The target is a response regulatory domain-containing protein.

Target sequence: MSSKPADILLVEDDDNDVFLIQRAFKRLDLPHSLQVVTNGEEAINYLDRKAPYDNLKFHPIPTLILLDLKLPRKSGLEVLAWIRQQSRLKRLLVVVLTASRETPDINKAYDRGANSYLVKPVNFHDFLEMIRTLDLYWLMFNEKPLV

Starting minibinder sequence: MSKKFKKFVKAVAKAFGVDEEELADKLLGVLNAPKGGKYHVAELLKALAKNLKKRAGDDKEAQAAIKAIEKFAKEQEKKEQ

Modelled complex:
């Protein structure tokens, strides 16, 4: 069975990183949709279906979130904690994608229920390989029955 | 692709209900990545294995496939040296 496209929500305030990620998806010709919000409060509004994110045609419910920890308004750790408190969202795949390599940040993310922690690459080539790896991760988790 | 790799892909694909050819293509893309990309590969593969353990329960095929994924993650991590 061929995998179905993901609906991905990218939570990232750095326009350069957004551009590199979008470019990597295009370069790999990946079929996934990518929605972008630029702060933690907008991420919560998107997931909570608040206006202007209440139209599913334009803002699909994500199956995977790429979440930066260092965000304005609400931090990525606050967003992650909020997600895991929502019963309807608690099985949502959350991949933290952030510049921090510090062990306390890594531990906090996993303690708050992150599925993975990735340190942001610094160049397009490494973003490209990171996106290849995320695509494999999605294949393995997509539509798997619960055991 | 080698006979060992084909056998591995077939077992993992069966255990997790994914298309063999798609898994092979995506996995080869990851494994043939230049050295710089392997930091993300090892960490993601470890997280994948950890999450799949929660889903596998006592399924012996799934457990064997997870061990194979863990081996791949260790091999990628060693390439960082």
């Amino acid at each position: 069975m061929s995998s179905k496209p993901a609906d991905i929500l990218l939570v990232e305030d750095d326009d350069n990183d957004v551009f590199l990620i979008q470019r990597a998806f295009k370069r790999l010709d990946l079929p996934h949709s990518l929605q972008v919000v630029t702060n933690g409060e907008e991420a919560i509004n998107y997931l909570d279906r608040k206006a202007p994110y209440d139209n599913l045609k334009f803002h699909p419910i994500p199956t995977l979130i790429l979440l930066d920890l260092k965000l304005p308004r609400k931090s990525g750790l606050e967003v992650l904690a909020w997600i895991r408190q929502q019963s309807r969202l608690k099985r949502l795949l959350v991949v933290v994608l952030t510049a921090s390599r510090e062990t306390p940040d890594i531990n906090k993310a996993y303690d708050r229920g992150a599925n993975s922690y990735l340190v942001k690459p610094v160049n397009f080539h490494d973003f490209l390989e990171m996106i290849r790896t995320l695509d494999l991760y999605w294949l393995m988790f997509n539509e798997k029955p619960l055991v | 692709m080698s006979k060992k790799f084909k056998k591995f892909v077939k077992a993992v694909a069966k255990a997790f209900g994914v298309d063999e050819e798609e898994l092979a293509d995506k996995l080869l893309g990851v494994l043939n990545a230049p050295k710089g990309g392997k930091y993300h590969v090892a960490e993601l593969l470890k997280a994948l294995a950890k999450n799949l353990k929660k889903r596998a329960g006592d399924d012996k095929e799934a457990q064997a496939a997870i061990k194979a994924i863990e081996k791949f993650a260790k091999e990628q991590e060693k390439k960082e040296q």

All structures and binding effects described here are computed predictions, not measurements.

The mutant V30L/L44Y/R55L underperforms its parent, the starting design, in silico. In the parent, V30 and L44 both rest on target T133, and R55 lies against target F141. The mutant cannot be placed reliably, so crowding by the larger residues at 30 and 44 is only a possibility.

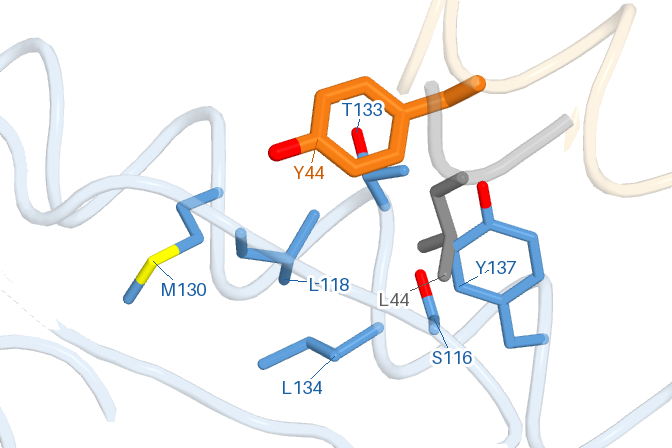
L44Y near target L118, T133 and Y137, with the old side chain gray, the new one orange and target residues blue. These views use one predicted model apiece and draw its polar contacts as dashes; a bond that most other predictions lack is treated as absent in the text.

H40Y/A47D/L48M is computed to be strongly favorable and becomes the parent. In binder helix 3, A47 only grazes the surface, whereas D47 hydrogen-bonds to target Y110 and S116, whose hydroxyls suit a carboxylate. M48 keeps leucine's contacts with target Y137, M140 and F141, and Y40, like H40, has no lasting partner. The D47 bonds plausibly contribute, but no substitution is tested alone.

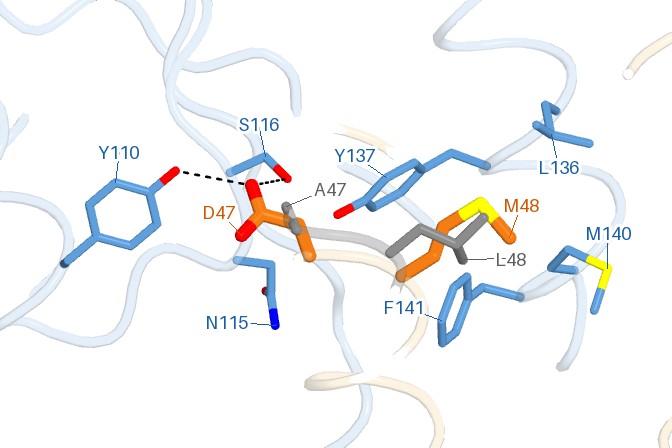
L48M and A47D with target Y110, S116, Y137, M140 and F141.

E22V/G37N/D47Y is expected to hurt. V22 loses glutamate's hydrogen bonds to target S3, and Y47 touches target Y110 and S116 without bonding to them. N37 stays at the fringe. New packing by binder Y39 and Y40 apparently does not make up for the lost polar contacts.

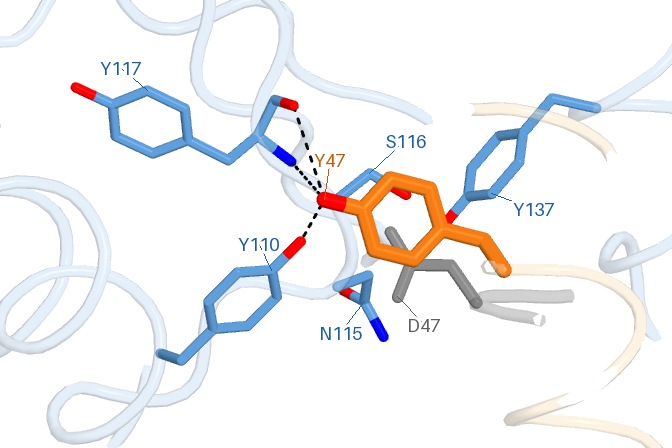
D47Y beside target Y110, N115 and S116.

V18Y/E22H/L23I underperforms badly in silico. All three parent residues, in helix 2 and the loop before it, gather around target L139. With no dependable model of the mutant complex, one can only infer that this cluster tolerates reshaping poorly or needs the bonds from E22 to target S3.

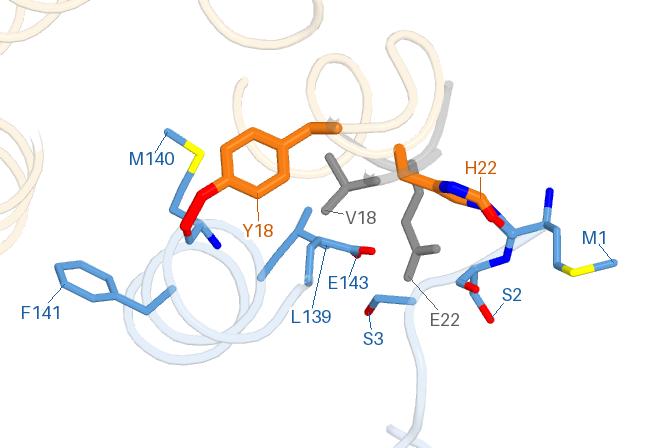
V18Y and E22H near target S3, L139 and M140.

For D19T/D47E/A65E, the computed effect is very unfavorable. The parent's D19 bonds to the backbone of target M1, while A65 lies outside the interface. E47 keeps the charge but may be too long to fit target Y110 and S116, though the mutant's placement is too uncertain to tell.

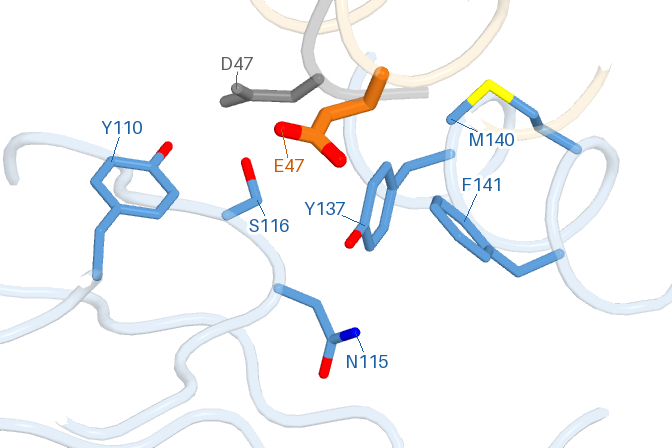
D47E with target Y110, N115 and S116.

G29Q/P34Q/N51F is expected to hurt greatly, and no clear binding mode emerges. Phenylalanine cannot reproduce the hydrogen bonds from N51 to target N115 and Y137. Replacing P34, which touches target H125, may also loosen its loop, while G29 has little contact to lose.

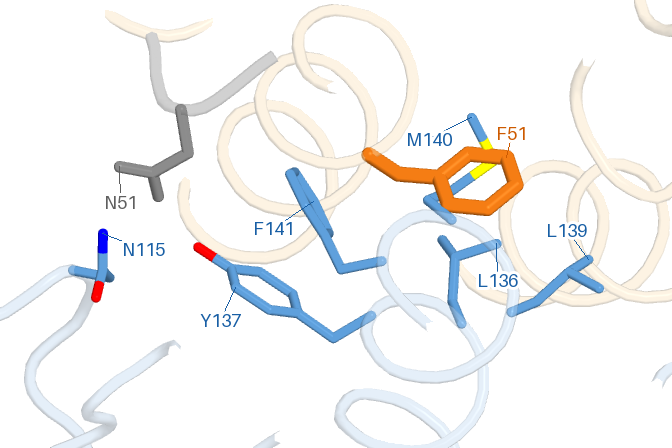
N51F overlaid on the parent's pose, near target N115, Y137 and F141.

E22V/L44E/L52I is computed to be highly unfavorable. In the parent, L44 meets target T133 and L52 meets target F141. The mutant's contacts are unresolved, but burying a charge at 44 is probably costly, and V22 lacks the polar group that bonds to target S3.

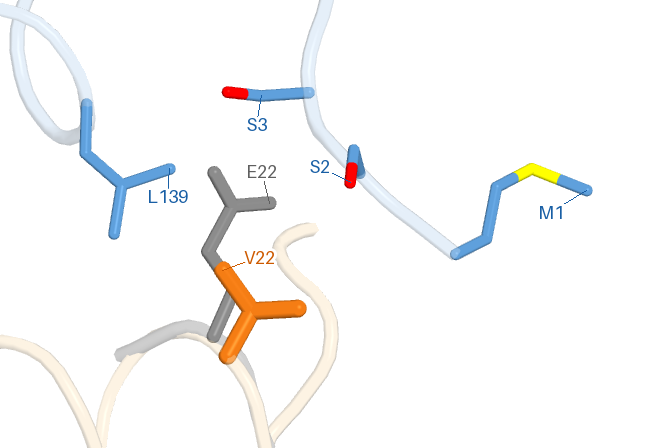
E22V overlaid on the parent's pose, near target S2, S3 and L139.

K26R/N51V/R55N underperforms in silico. R26 keeps the salt bridge to target D135 and adds a bond to target S3, but leaves target L136. V51 retains packing without asparagine's hydrogen bonds, and the shorter N55 no longer reaches target R91 or F141. These losses seem to outweigh the gains.

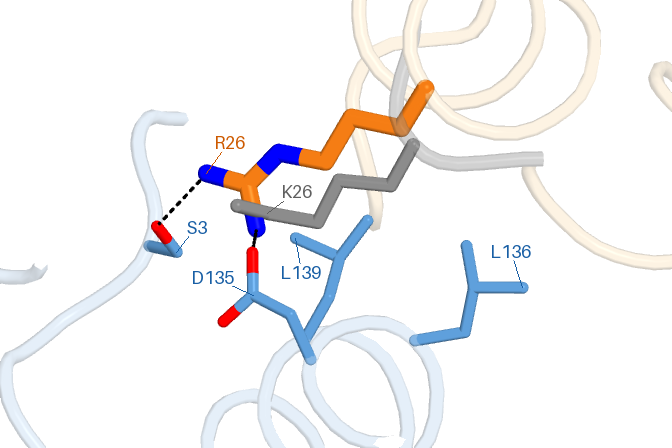
K26R among target S3, D135, L136 and L139.

With K26H/K50M/L52V, the predicted effect is strongly unfavorable, and the bound arrangement is uncertain. Histidine, short and mostly neutral, is unlikely to sustain the salt bridge from K26 to target D135. Valine may fall short of target F141, which L52 reaches; K50 has no regular target contact.

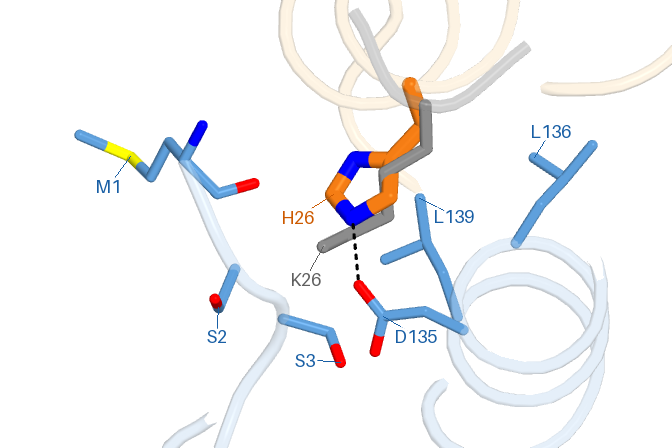
K26H beside target D135, L136 and L139.

E22H/K50M/R55E underperforms by a wide margin in silico. The parent's R55 sits near the positive charge of target R91, so a reversal might seem attractive. However, R55 also bonds to that residue's backbone and leans on target F141. Losing these contacts, or those of E22, could matter, but no trustworthy complex is available to check.

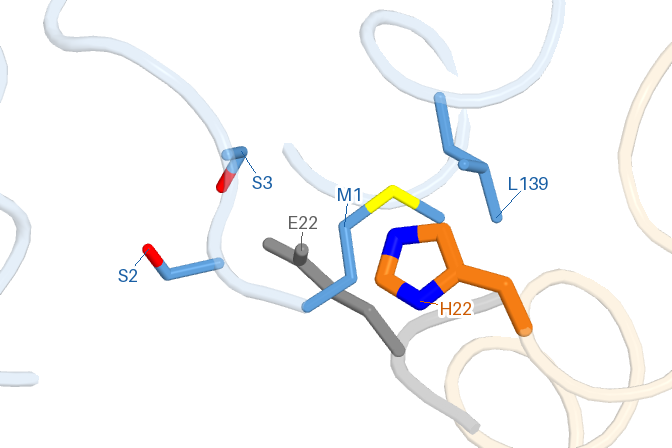
E22H near target S2, S3 and L139.

G29D/L44I/N51D is expected to help and is carried forward. Where the parent's L44 touches only target T133, the β-branched I44 also meets target L118, L134 and Y137, suggesting a better fit to this hydrophobic patch. D29 lies against target R132, a complementary charge, though no salt bridge is seen. D51 still hydrogen-bonds to target N115 and Y137 but gives up the backbone bond. Any of the three may contribute.

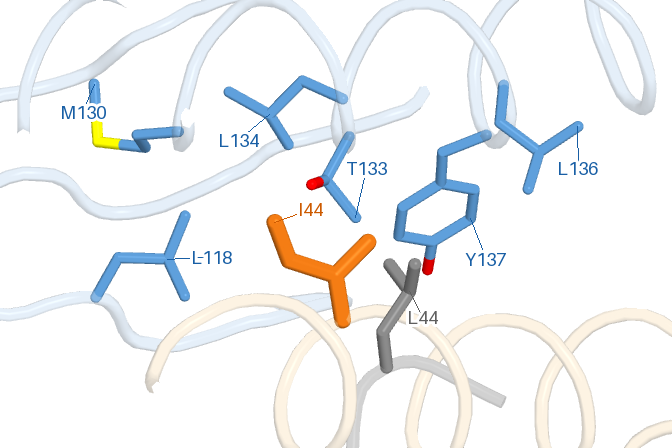
L44I among target L118, T133, L134 and Y137.

F16Y/L23A/Y40F is computed to be very unfavorable. In the new parent, Y40 rests on target L118, P121 and M130 and bonds to the backbone of target V119, presumably through the hydroxyl that phenylalanine lacks. L23A trims a side chain that covers target L139, and F16Y adds polarity to one that meets target M140. Without a reliable mutant pose, these remain candidate explanations.

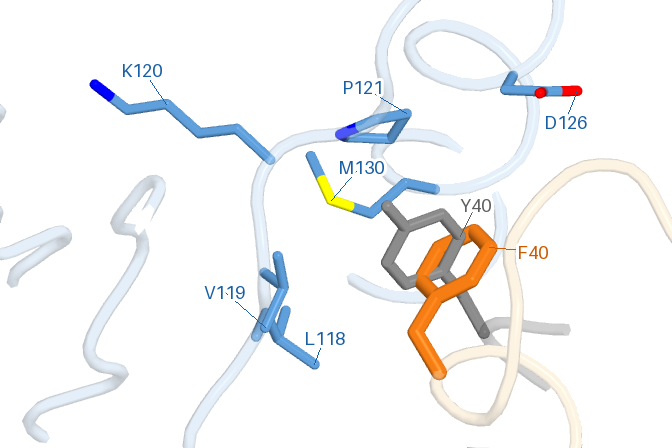
Y40F with target L118, V119, P121 and M130.

V30N/Y40V/M48R is expected to hurt severely and yields no convincing complex. The parent's V30 sits on target T133, and M48 among target L136, Y137 and M140. Polar or charged groups probably suit these sites poorly, and valine lacks the reach and hydroxyl of Y40.

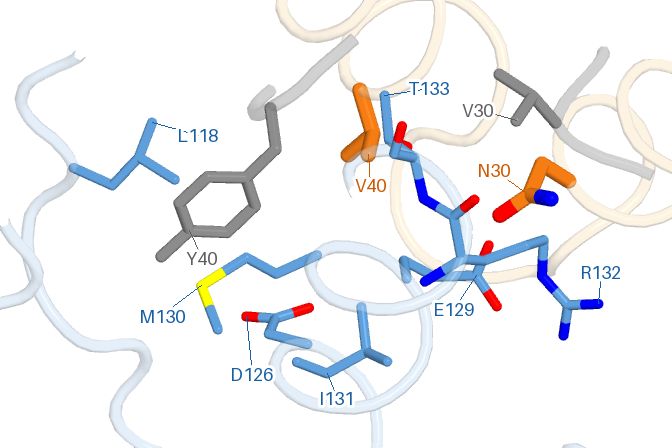
Y40V and V30N overlaid on the parent's pose, near target L118, M130 and T133.

In silico, A15L/D19N/M48Y greatly underperforms. A15 has no persistent target contact, and D19 touches only target M1. A rigid ring may not fit where the flexible M48 does, but the mutant's position is too doubtful for contacts to explain the result.

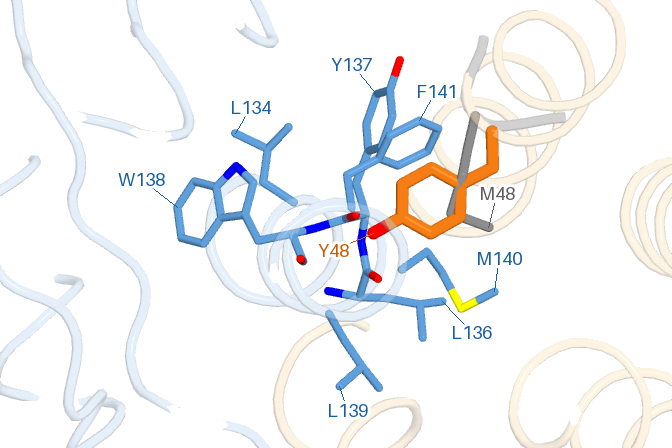
M48Y overlaid on the parent's pose, near target L136, Y137 and M140.

F16W/V30E/D51T is computed to be highly unfavorable, with no well-defined docking. Possible causes include extra bulk against target M140, a charge where V30 meets target T133, and a threonine unable to copy the bonds from D51 to target N115 and Y137.

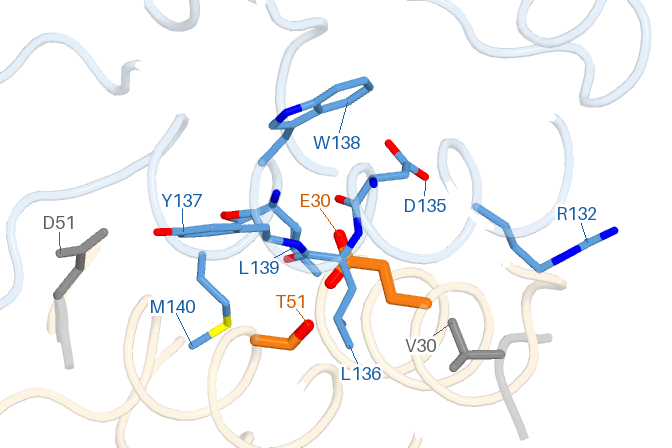
D51T and V30E overlaid on the parent's pose, near target R132, L136 and Y137.

L31K/Y39S/E43Q outperforms the parent in silico and is kept. E43 only brushes target L118, whereas Q43 settles against it and hydrogen-bonds to target Y110. A neutral amide may be easier to accommodate near the binder's acidic D47. Positions 31 and 39 have no stable target contact before or after, so any benefit there is likely indirect.

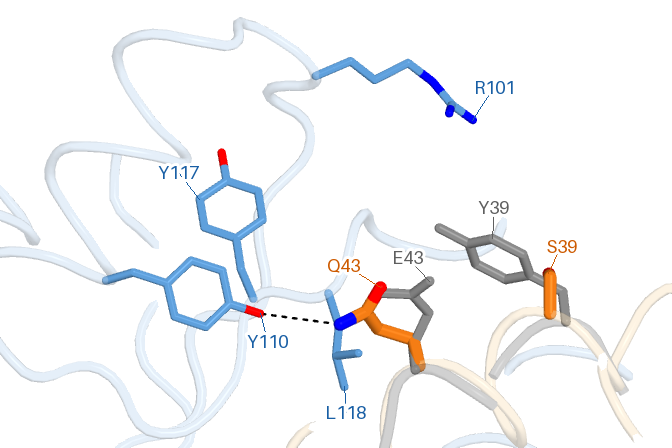
E43Q and Y39S with target R101, Y110 and L118.

This mutant is the best design overall, with a confidently modelled interface, and it far outperforms the start in silico. It carries G29D/L31K/Y39S/H40Y/E43Q/L44I/A47D/L48M/N51D.

Final sequence: MSKKFKKFVKAVAKAFGVDEEELADKLLDVKNAPKGGKSYVAQILKDMAKDLKKRAGDDKEAQAAIKAIEKFAKEQEKKEQ

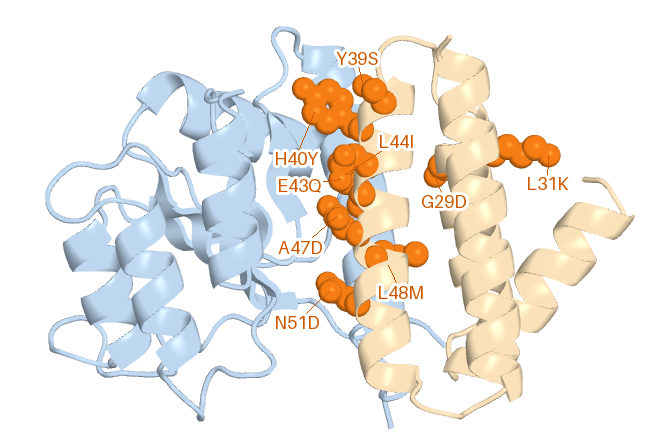
The final complex, with the target pale blue, the binder pale orange and side chains that differ from the start as orange spheres.

The predictions favor a close-fitting hydrophobic center bordered by hydrogen bonds, although each positional preference is inferred from grouped substitutions. The center uses medium-sized nonpolar binder residues: I44 on target L118, M130, T133, L134 and Y137, M48 on target L136, Y137 and M140, and V30 on target T133. Binder F16, V18, L23 and L52 extend this cover over target L139 to F141.

Around the rim, the favored pattern is a short carboxylate at 47 for target Y110 and S116, an amide at 43 for target Y110, aspartate or asparagine at 51 for target N115 and Y137, and tyrosine at 40 for the backbone of target V119. Helix 2 supplies E22 for target S3 and a positive charge at 26 for target D135, while the long R55 reaches target F141. The predictions argue against charges or extra bulk at 30, 44 and 48, and against trading the hydrogen bonds at 22, 47 and 51 for packing alone.